Target, the cystatin domain of a cystatin from Cryptophis nigrescens: GGLSPRSVTDPDVREAAEFAVQEYNALSANAYYYKQLRIVEAQSQVVAGAKYYLTMELMKTKCAKTTGKPKVYKEIQNCELPPKAQQEKLTCRFQVWSRPW

Starting design, a minibinder of 93 residues: DYEIVGRTPIFARSDGDTIMIFGAKIIRRREGDRIRTDLRVVGVLEFKRDGEPEVRVLTREEVYIDISAEELLREIEEIVEEMKEEFREILAQ

This is the structural model for those sequences.
């Protein structure tokens, strides 16, 4: 089927967003964690499983990545933001695809 | 019992302003007489379009029962190749 608009407050949309933010930070080359500011838009598609299309605004935090254990979503969201004059938003588009067996 | 095989980038590539990174997380558990394998593959595409940074993130989760290490590696390769193709389509737009 085609893309269906989704409420940004739906629990499954929020869960997909948490996963996307956590995995983006785990793999990106950025020296600092980027936290979710808001979900700008969400859509879903019925495929083999579910596929979520998320547009999110992220923000660089004061938390530097270390060689230790990576931060999980909840820890990333607790990171402090820099002063407003230094803030720069990053708009990202995510496709989160879970194919059940 | 648990065996985590890895959660590190499988592949990272930079070509000008374009970066592709793929990673996998594997969890193997003994469940009675069977071994369950949970696989998560993540691809990240970072690029610029009209001077603006763009990010695309693809994820794929699979569950296998009694999959061998060799078969699992082939499954991961297939998923990564599918993700690369999706990224190429995005870049061609």
């Amino acid at each position: 089927g085609g893309l269906s608009p989704r409420s940004v407050t739906d629990p499954d949309v929020r869960e997909a967003a948490e996963f996307a933010v956590q995995e983006y930070n785990a793999l990106s080359a950025n020296a600092y964690y980027y936290k979710q500011l808001r979900i700008v838009e969400a859509q879903s598609q019925v495929v083999a499983g579910a596929k979520y299309y998320l547009t999110m605004e992220l923000m660089k935090t004061k938390c530097a990545k270390t060689t230790g254990k990576p931060k999980v979503y909840k820890e990333i969201q607790n990171c402090e933001l820099p002063p407003k004059a230094q803030q720069e938003k990053l708009t990202c588009r995510f496709q989160v695809w879970s194919r059940p067996w | 019992d648990y065996e985590i095989v890895g959660r590190t980038p499988i592949f990272a590539r930079s070509d000008g302003d374009t970066i592709m990174i793929f990673g996998a997380k594997i969890i193997r558990r003994r469940e009675g007489d069977r071994i369950r394998t949970d696989l998560r593959v993540v691809g990240v595409l970072e690029f610029k379009r009209d001077g603006e940074p763009e990010v695309r993130v693809l994820t794929r989760e699979e569950v296998y029962i009694d999959i061998s290490a060799e078969e699992l590696l082939r499954e991961i390769e297939e998923i990564v190749e599918e993700m690369k193709e999706e990224f190429r389509e995005i870049l061609a737009q």

The site on the target comprised a helix bearing F19, A20, E23, Y24, A26 and L27, the loop that follows it, and a neighbouring strand running from L90 to S98, with R99 and W101 in the loop beyond. In the starting design, the fifth strand of the binder paired with this target strand through backbone hydrogen bonds, while side chains from the binder's sheet lay against the helix. All structures and outcomes were computed rather than measured, with the effect of each substitution judged from how a model rated the predicted interface. Each mutant was made from, and compared with, the best design so far, termed the template.

The first mutant, V to T at position 57, ranked lower than the starting design. Binder V57 had rested against target F94 and formed a backbone hydrogen bond with target Q95, whereas the threonine mutant could not be placed on the target with confidence. Threonine has nearly the shape of valine but carries a hydroxyl in place of a methyl group, so the loss probably reflected the cost of putting a polar group on a hydrophobic surface.

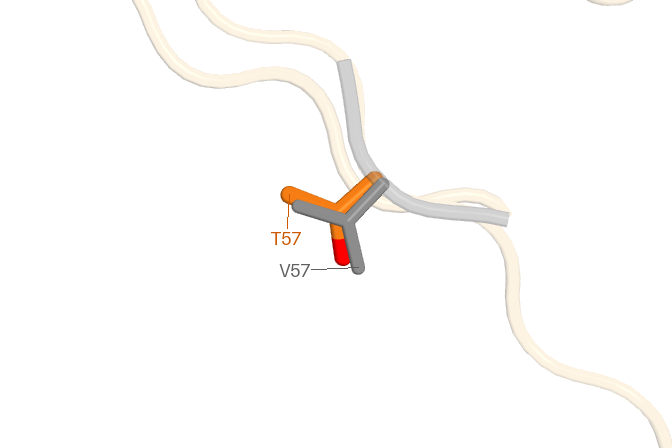
V to T at position 57, with the old binder laid onto the new pose, the old side chain gray and the new one orange; target residues, blue in the close-ups, are here too distant to be drawn. In every panel, a dashed line is a polar contact in that particular model; the description keeps to bonds found in a majority of the models.

Substitution of E to Y at position 62 was predicted to impair binding. The glutamate had formed a salt bridge with target R99, which a neutral tyrosine cannot make. Losing that attraction may have mattered in the starting design, but the mutant gave no reliable pose in which to examine the idea.

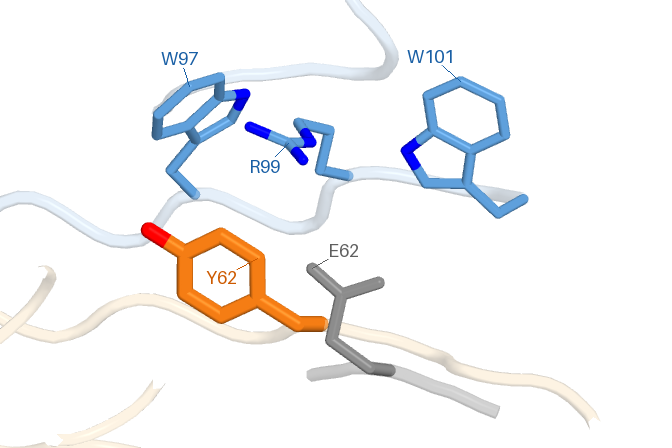
E to Y at position 62, shown with target W97, R99 and W101.

A double mutant, V to T at position 57 with E to K at position 62, also ranked worse, and the starting design remained the template. Its placement was uncertain. It replaced both the valine that met target F94 and the acidic partner of target R99. Since the threonine was harmful on its own, the result said little about the lysine.

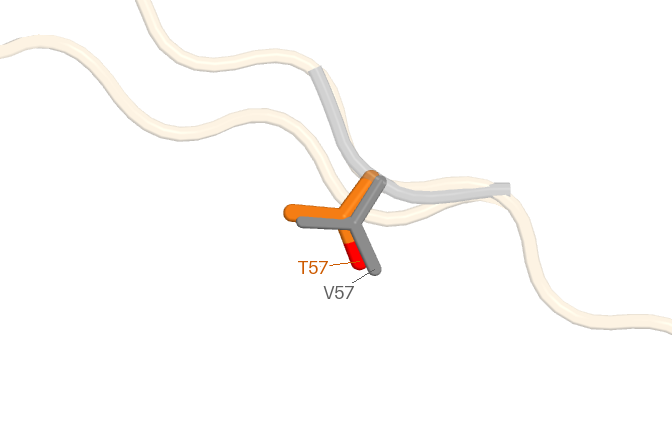
V to T at position 57 in the double mutant, with the old binder laid onto the new pose and no target residue near enough to draw.

Combining I to R at position 19 with R to I at position 40 was predicted to improve binding, and this mutant became the template. Binder I19 had made no consistent contact, while the new arginine reached A29 in the target loop. At position 40, isoleucine kept the contact with target F19 but gave up the salt bridge to target E23. Elsewhere, binder E61 gained a backbone hydrogen bond with target W97, binder T59 lost a hydrogen bond to that residue's backbone, and binder P53 left target L90. A compact hydrophobic side chain may have suited the ring of target F19 better than arginine did, although neither substitution was tested alone.

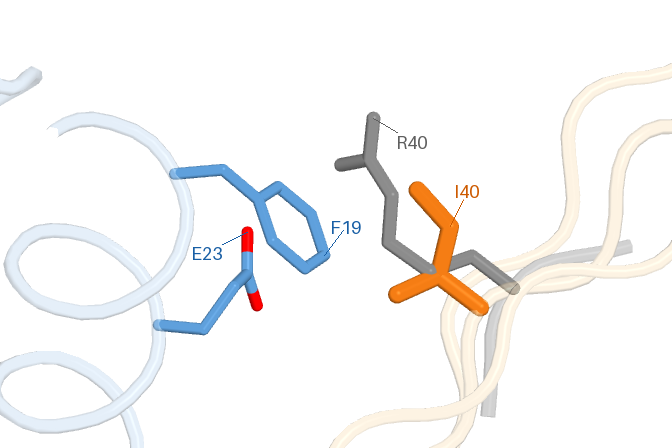
R to I at position 40, shown with target F19 and E23.

On the new template, V to T at position 57 ranked far lower. Here the valine had touched both Y24 and F94 of the target and formed backbone hydrogen bonds with target R93 and Q95. With threonine, the model again found no dependable arrangement of the complex. A loss in both backgrounds suggested that this position, which lay against the target's helix and strand at once, needed a nonpolar side chain.

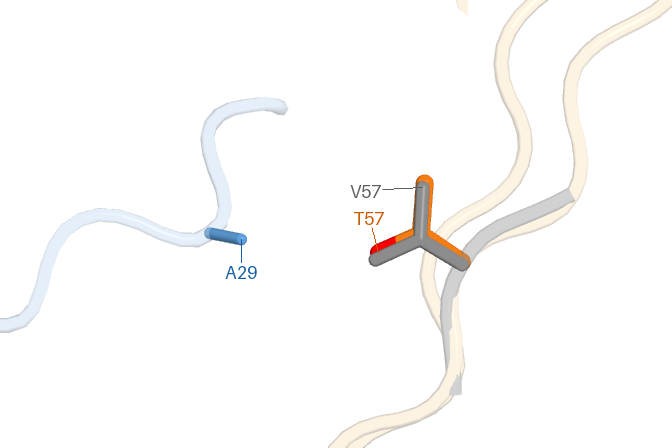
V to T at position 57, with the old binder laid onto the new pose and target A29 drawn.

The mutant carrying F to Y at position 47 and E to R at position 62 ranked about level with the template and was not retained. Neither aromatic residue at position 47 made a persistent contact. Binder R62 still lay against target R99, but the salt bridge had given way to a pairing of like charges. Among other shifts, binder T59 regained its hydrogen bond to the target W97 backbone and binder E61 met target S98, while binder V55 lost target Y24. Either the salt bridge contributed little in this template, or the other changes offset its loss.

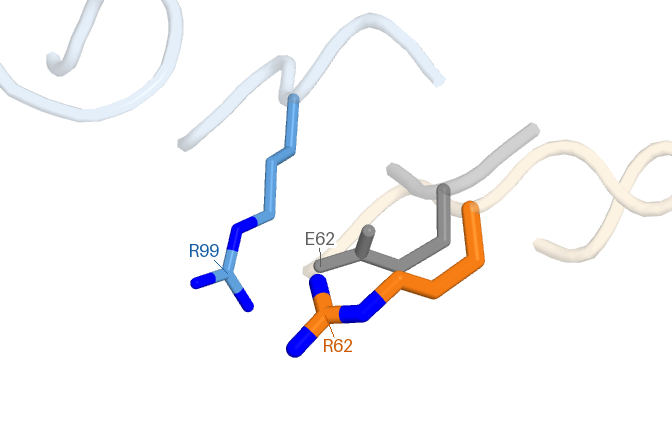
E to R at position 62, shown with target R99.

With I to F at position 21, the design was less likely to bind, by the model. The isoleucine had only grazed target L27, whereas the phenylalanine lay against both L27 and A29. Binder E46 also gained a hydrogen bond to target Y24, and binder E61 a contact with target S98, but binder V44 no longer reached L27. The larger ring may have disturbed the existing fit around that leucine. In any case, added contacts did not amount to a better design.

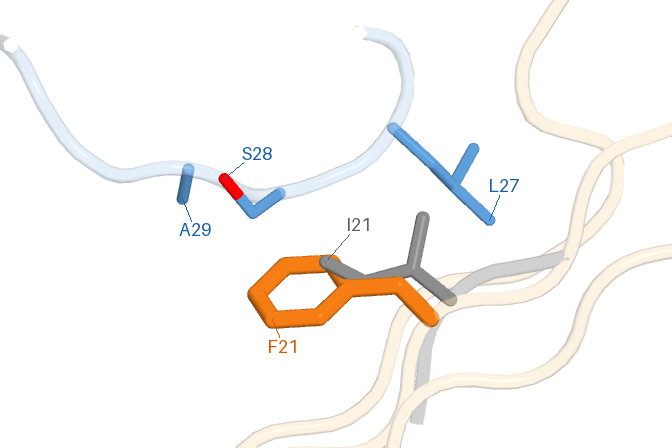
I to F at position 21, shown with target L27, S28 and A29.

Together, V to M at position 55 and E to Q at position 62 ranked far worse. Binder V55 had sat among target Y24, L90 and C92, and binder E62 had paired with target R99; the mutant had no trustworthy pose. A long, flexible methionine might fit poorly in a space filled by valine, which also favors strand conformations. The tolerance of arginine at position 62 made this the likelier explanation, but the two effects were not separated.

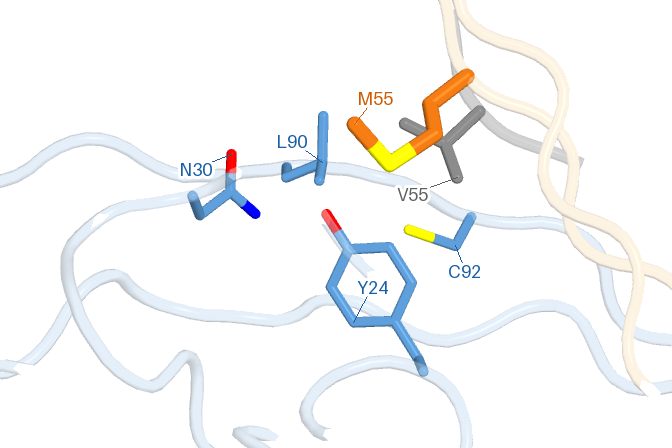
V to M at position 55, shown with target Y24, N30, L90 and C92.

Substitution of V to K at position 42 was predicted to impair binding severely. The valine had lain against E23 and L27 on the target helix, and with lysine the model could no longer position the binder reliably. Although lysine could in principle pair with target E23, a long, charged side chain was probably hard to accommodate where the sheet pressed against the helix.

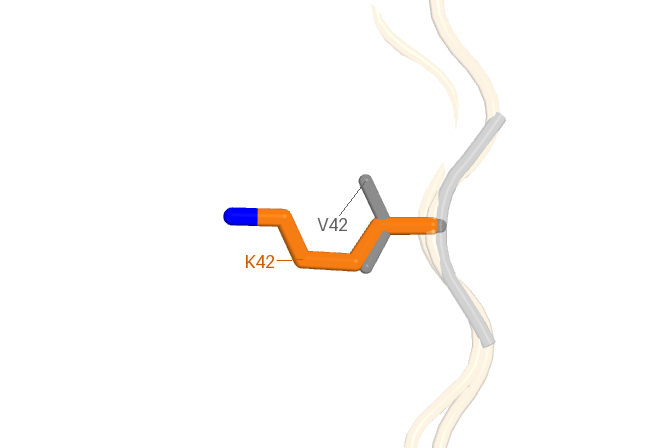
V to K at position 42, with the old binder laid onto the new pose and no target residue within drawing range.

Changing I to R at position 10 gave a mutant that ranked higher, and the substitution was carried forward. The isoleucine, in a binder loop, had not engaged the target consistently. The arginine formed a hydrogen bond to the backbone of target A26 and lay along target L27, while the salt bridge from binder R7 to target E23 disappeared. Backbone carbonyls near the end of a helix are often free to accept hydrogen bonds, so arginine plausibly offered both the reach and the chemistry for this edge of the site.

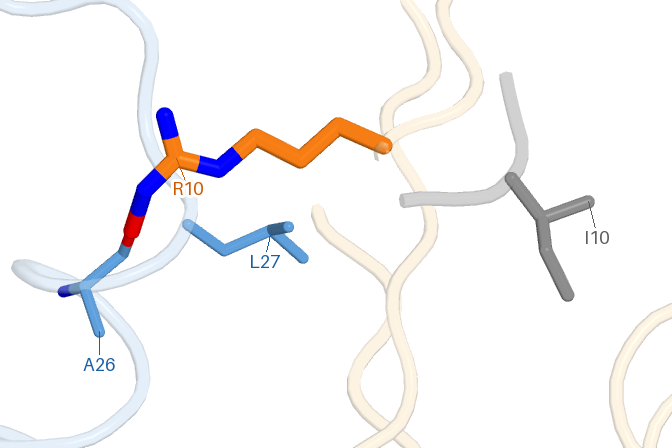
I to R at position 10, with the old binder laid onto the new pose and target A26 and L27 drawn.

The pair R to D at position 60 and E to H at position 61 ranked slightly lower. Binder D60 turned a like-charge approach to target R99 into a salt bridge, but lacked the arginine's packing against target W97. Binder H61 made backbone hydrogen bonds with target W97 and R99, yet lost the glutamate's contact with target F19 and its hydrogen bond to target S98. At the helix, binder R7 engaged target A26 and L27 as binder R10 left L27. The improved charge pairing apparently did not quite repay what was given up.

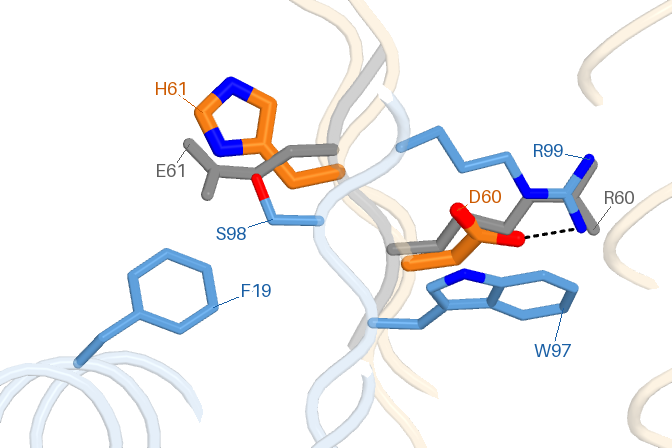
R to D at position 60 and E to H at position 61, shown with target F19, W97, S98 and R99.

Predicted binding was essentially unchanged by F to M at position 22, and the template was kept. Both side chains made only glancing contact with target L27, consistent with a peripheral position. Contacts shifted elsewhere without net effect, including a new salt bridge from binder E86 to target K51 and the loss of packing between binder T59 and target F19.

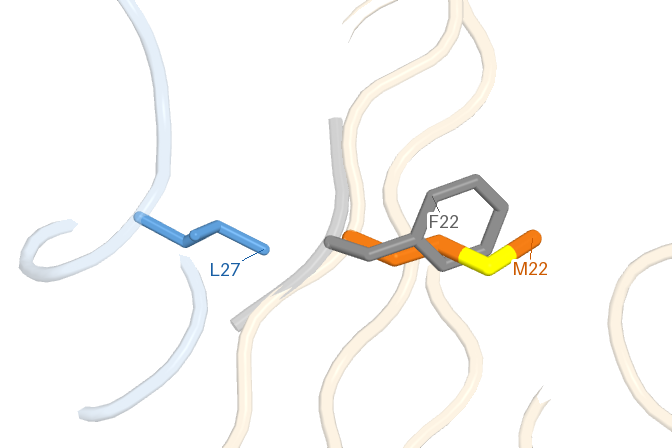
F to M at position 22, shown with target L27.

The mutant with E to F at position 62 likewise ranked about the same and was set aside. Phenylalanine stayed against target R99 without a salt bridge, and binder I65 gained contact with target W101, while binder V44 and V55 lost target L27 and Y24, respectively. The salt bridge thus appeared dispensable in this template. The contacts did not explain why the similar tyrosine had fared worse, though the starting design may have had less tolerance for change.

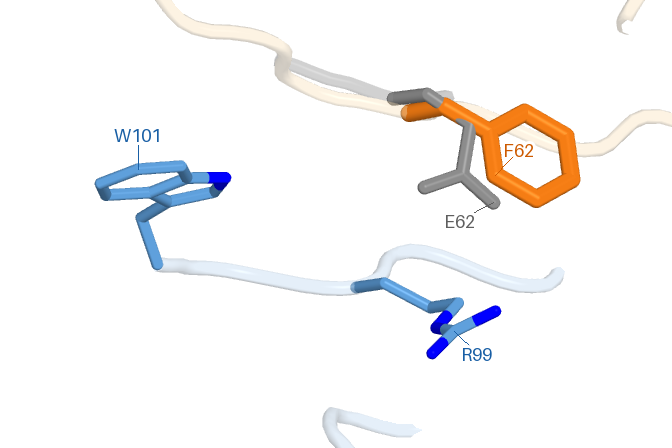
E to F at position 62, shown with target R99 and W101.

Substitution of T to I at position 59 ranked far higher and was adopted. The threonine had touched target F19 and formed backbone hydrogen bonds with target Q95 and W97. Isoleucine preserved these and extended the packing to target A20 and V96, although binder V42 lost contact with target E23. Both residues are beta-branched and suit a strand, but isoleucine is larger and has no hydroxyl, so it probably filled the hydrophobic space between the target's helix and strand more completely. This mirrored position 57, where threonine had also ranked below a nonpolar residue.

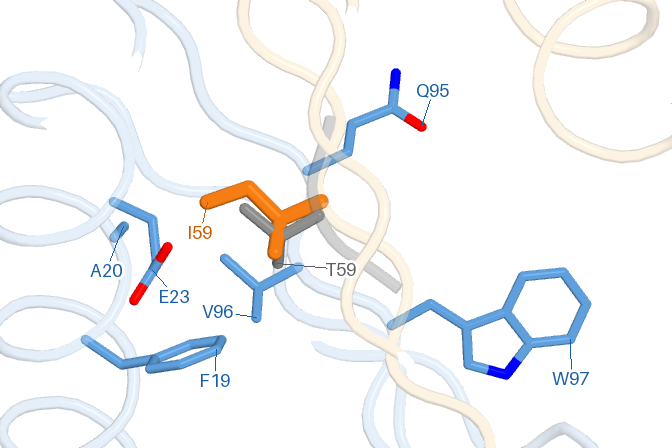
T to I at position 59, shown with target F19, A20, E23, Q95, V96 and W97.

The best design of the series carried R10, R19, I40 and I59, ranked far above the starting design and had a confidently predicted interface. Its sequence was: DYEIVGRTPRFARSDGDTRMIFGAKIIRRREGDRIRTDLIVVGVLEFKRDGEPEVRVLIREEVYIDISAEELLREIEEIVEEMKEEFREILAQ

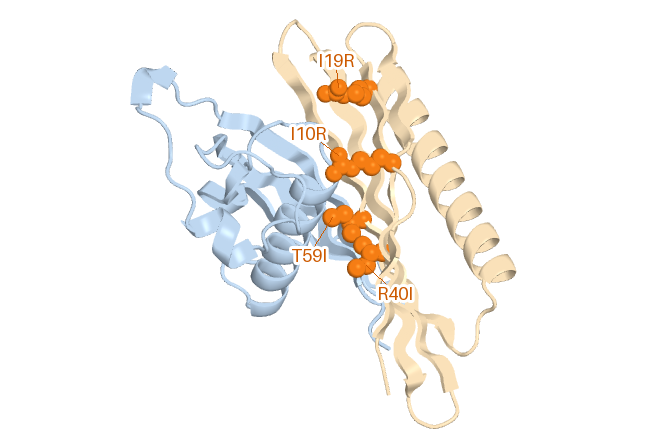
The whole final complex, with the target pale blue, the binder pale orange and the side chains that differ from the start as orange spheres.

Overall, the predictions favored a binder strand that paired with the target backbone from R93 to W97 and directed hydrophobic, beta-branched side chains between the target's strand and helix. Binder V55 met target Y24, L90 and C92, binder V57 met target Y24 and F94, and binder I59 met target F19, A20 and V96. Compact aliphatic residues at binder positions 21, 40, 42 and 44 covered the target helix from F19 to L27, although the benefit of I40 could not be separated from that of binder R19. At the rim, arginine was favored at position 10, and position 62 accepted acidic, basic or aromatic residues in the later templates. The predictions argued against threonine at position 57 or 59, lysine at position 42, a bulky ring at position 21 and, less certainly, methionine at position 55. Close nonpolar packing along the paired strand appeared to matter more than salt bridges to target E23 or R99.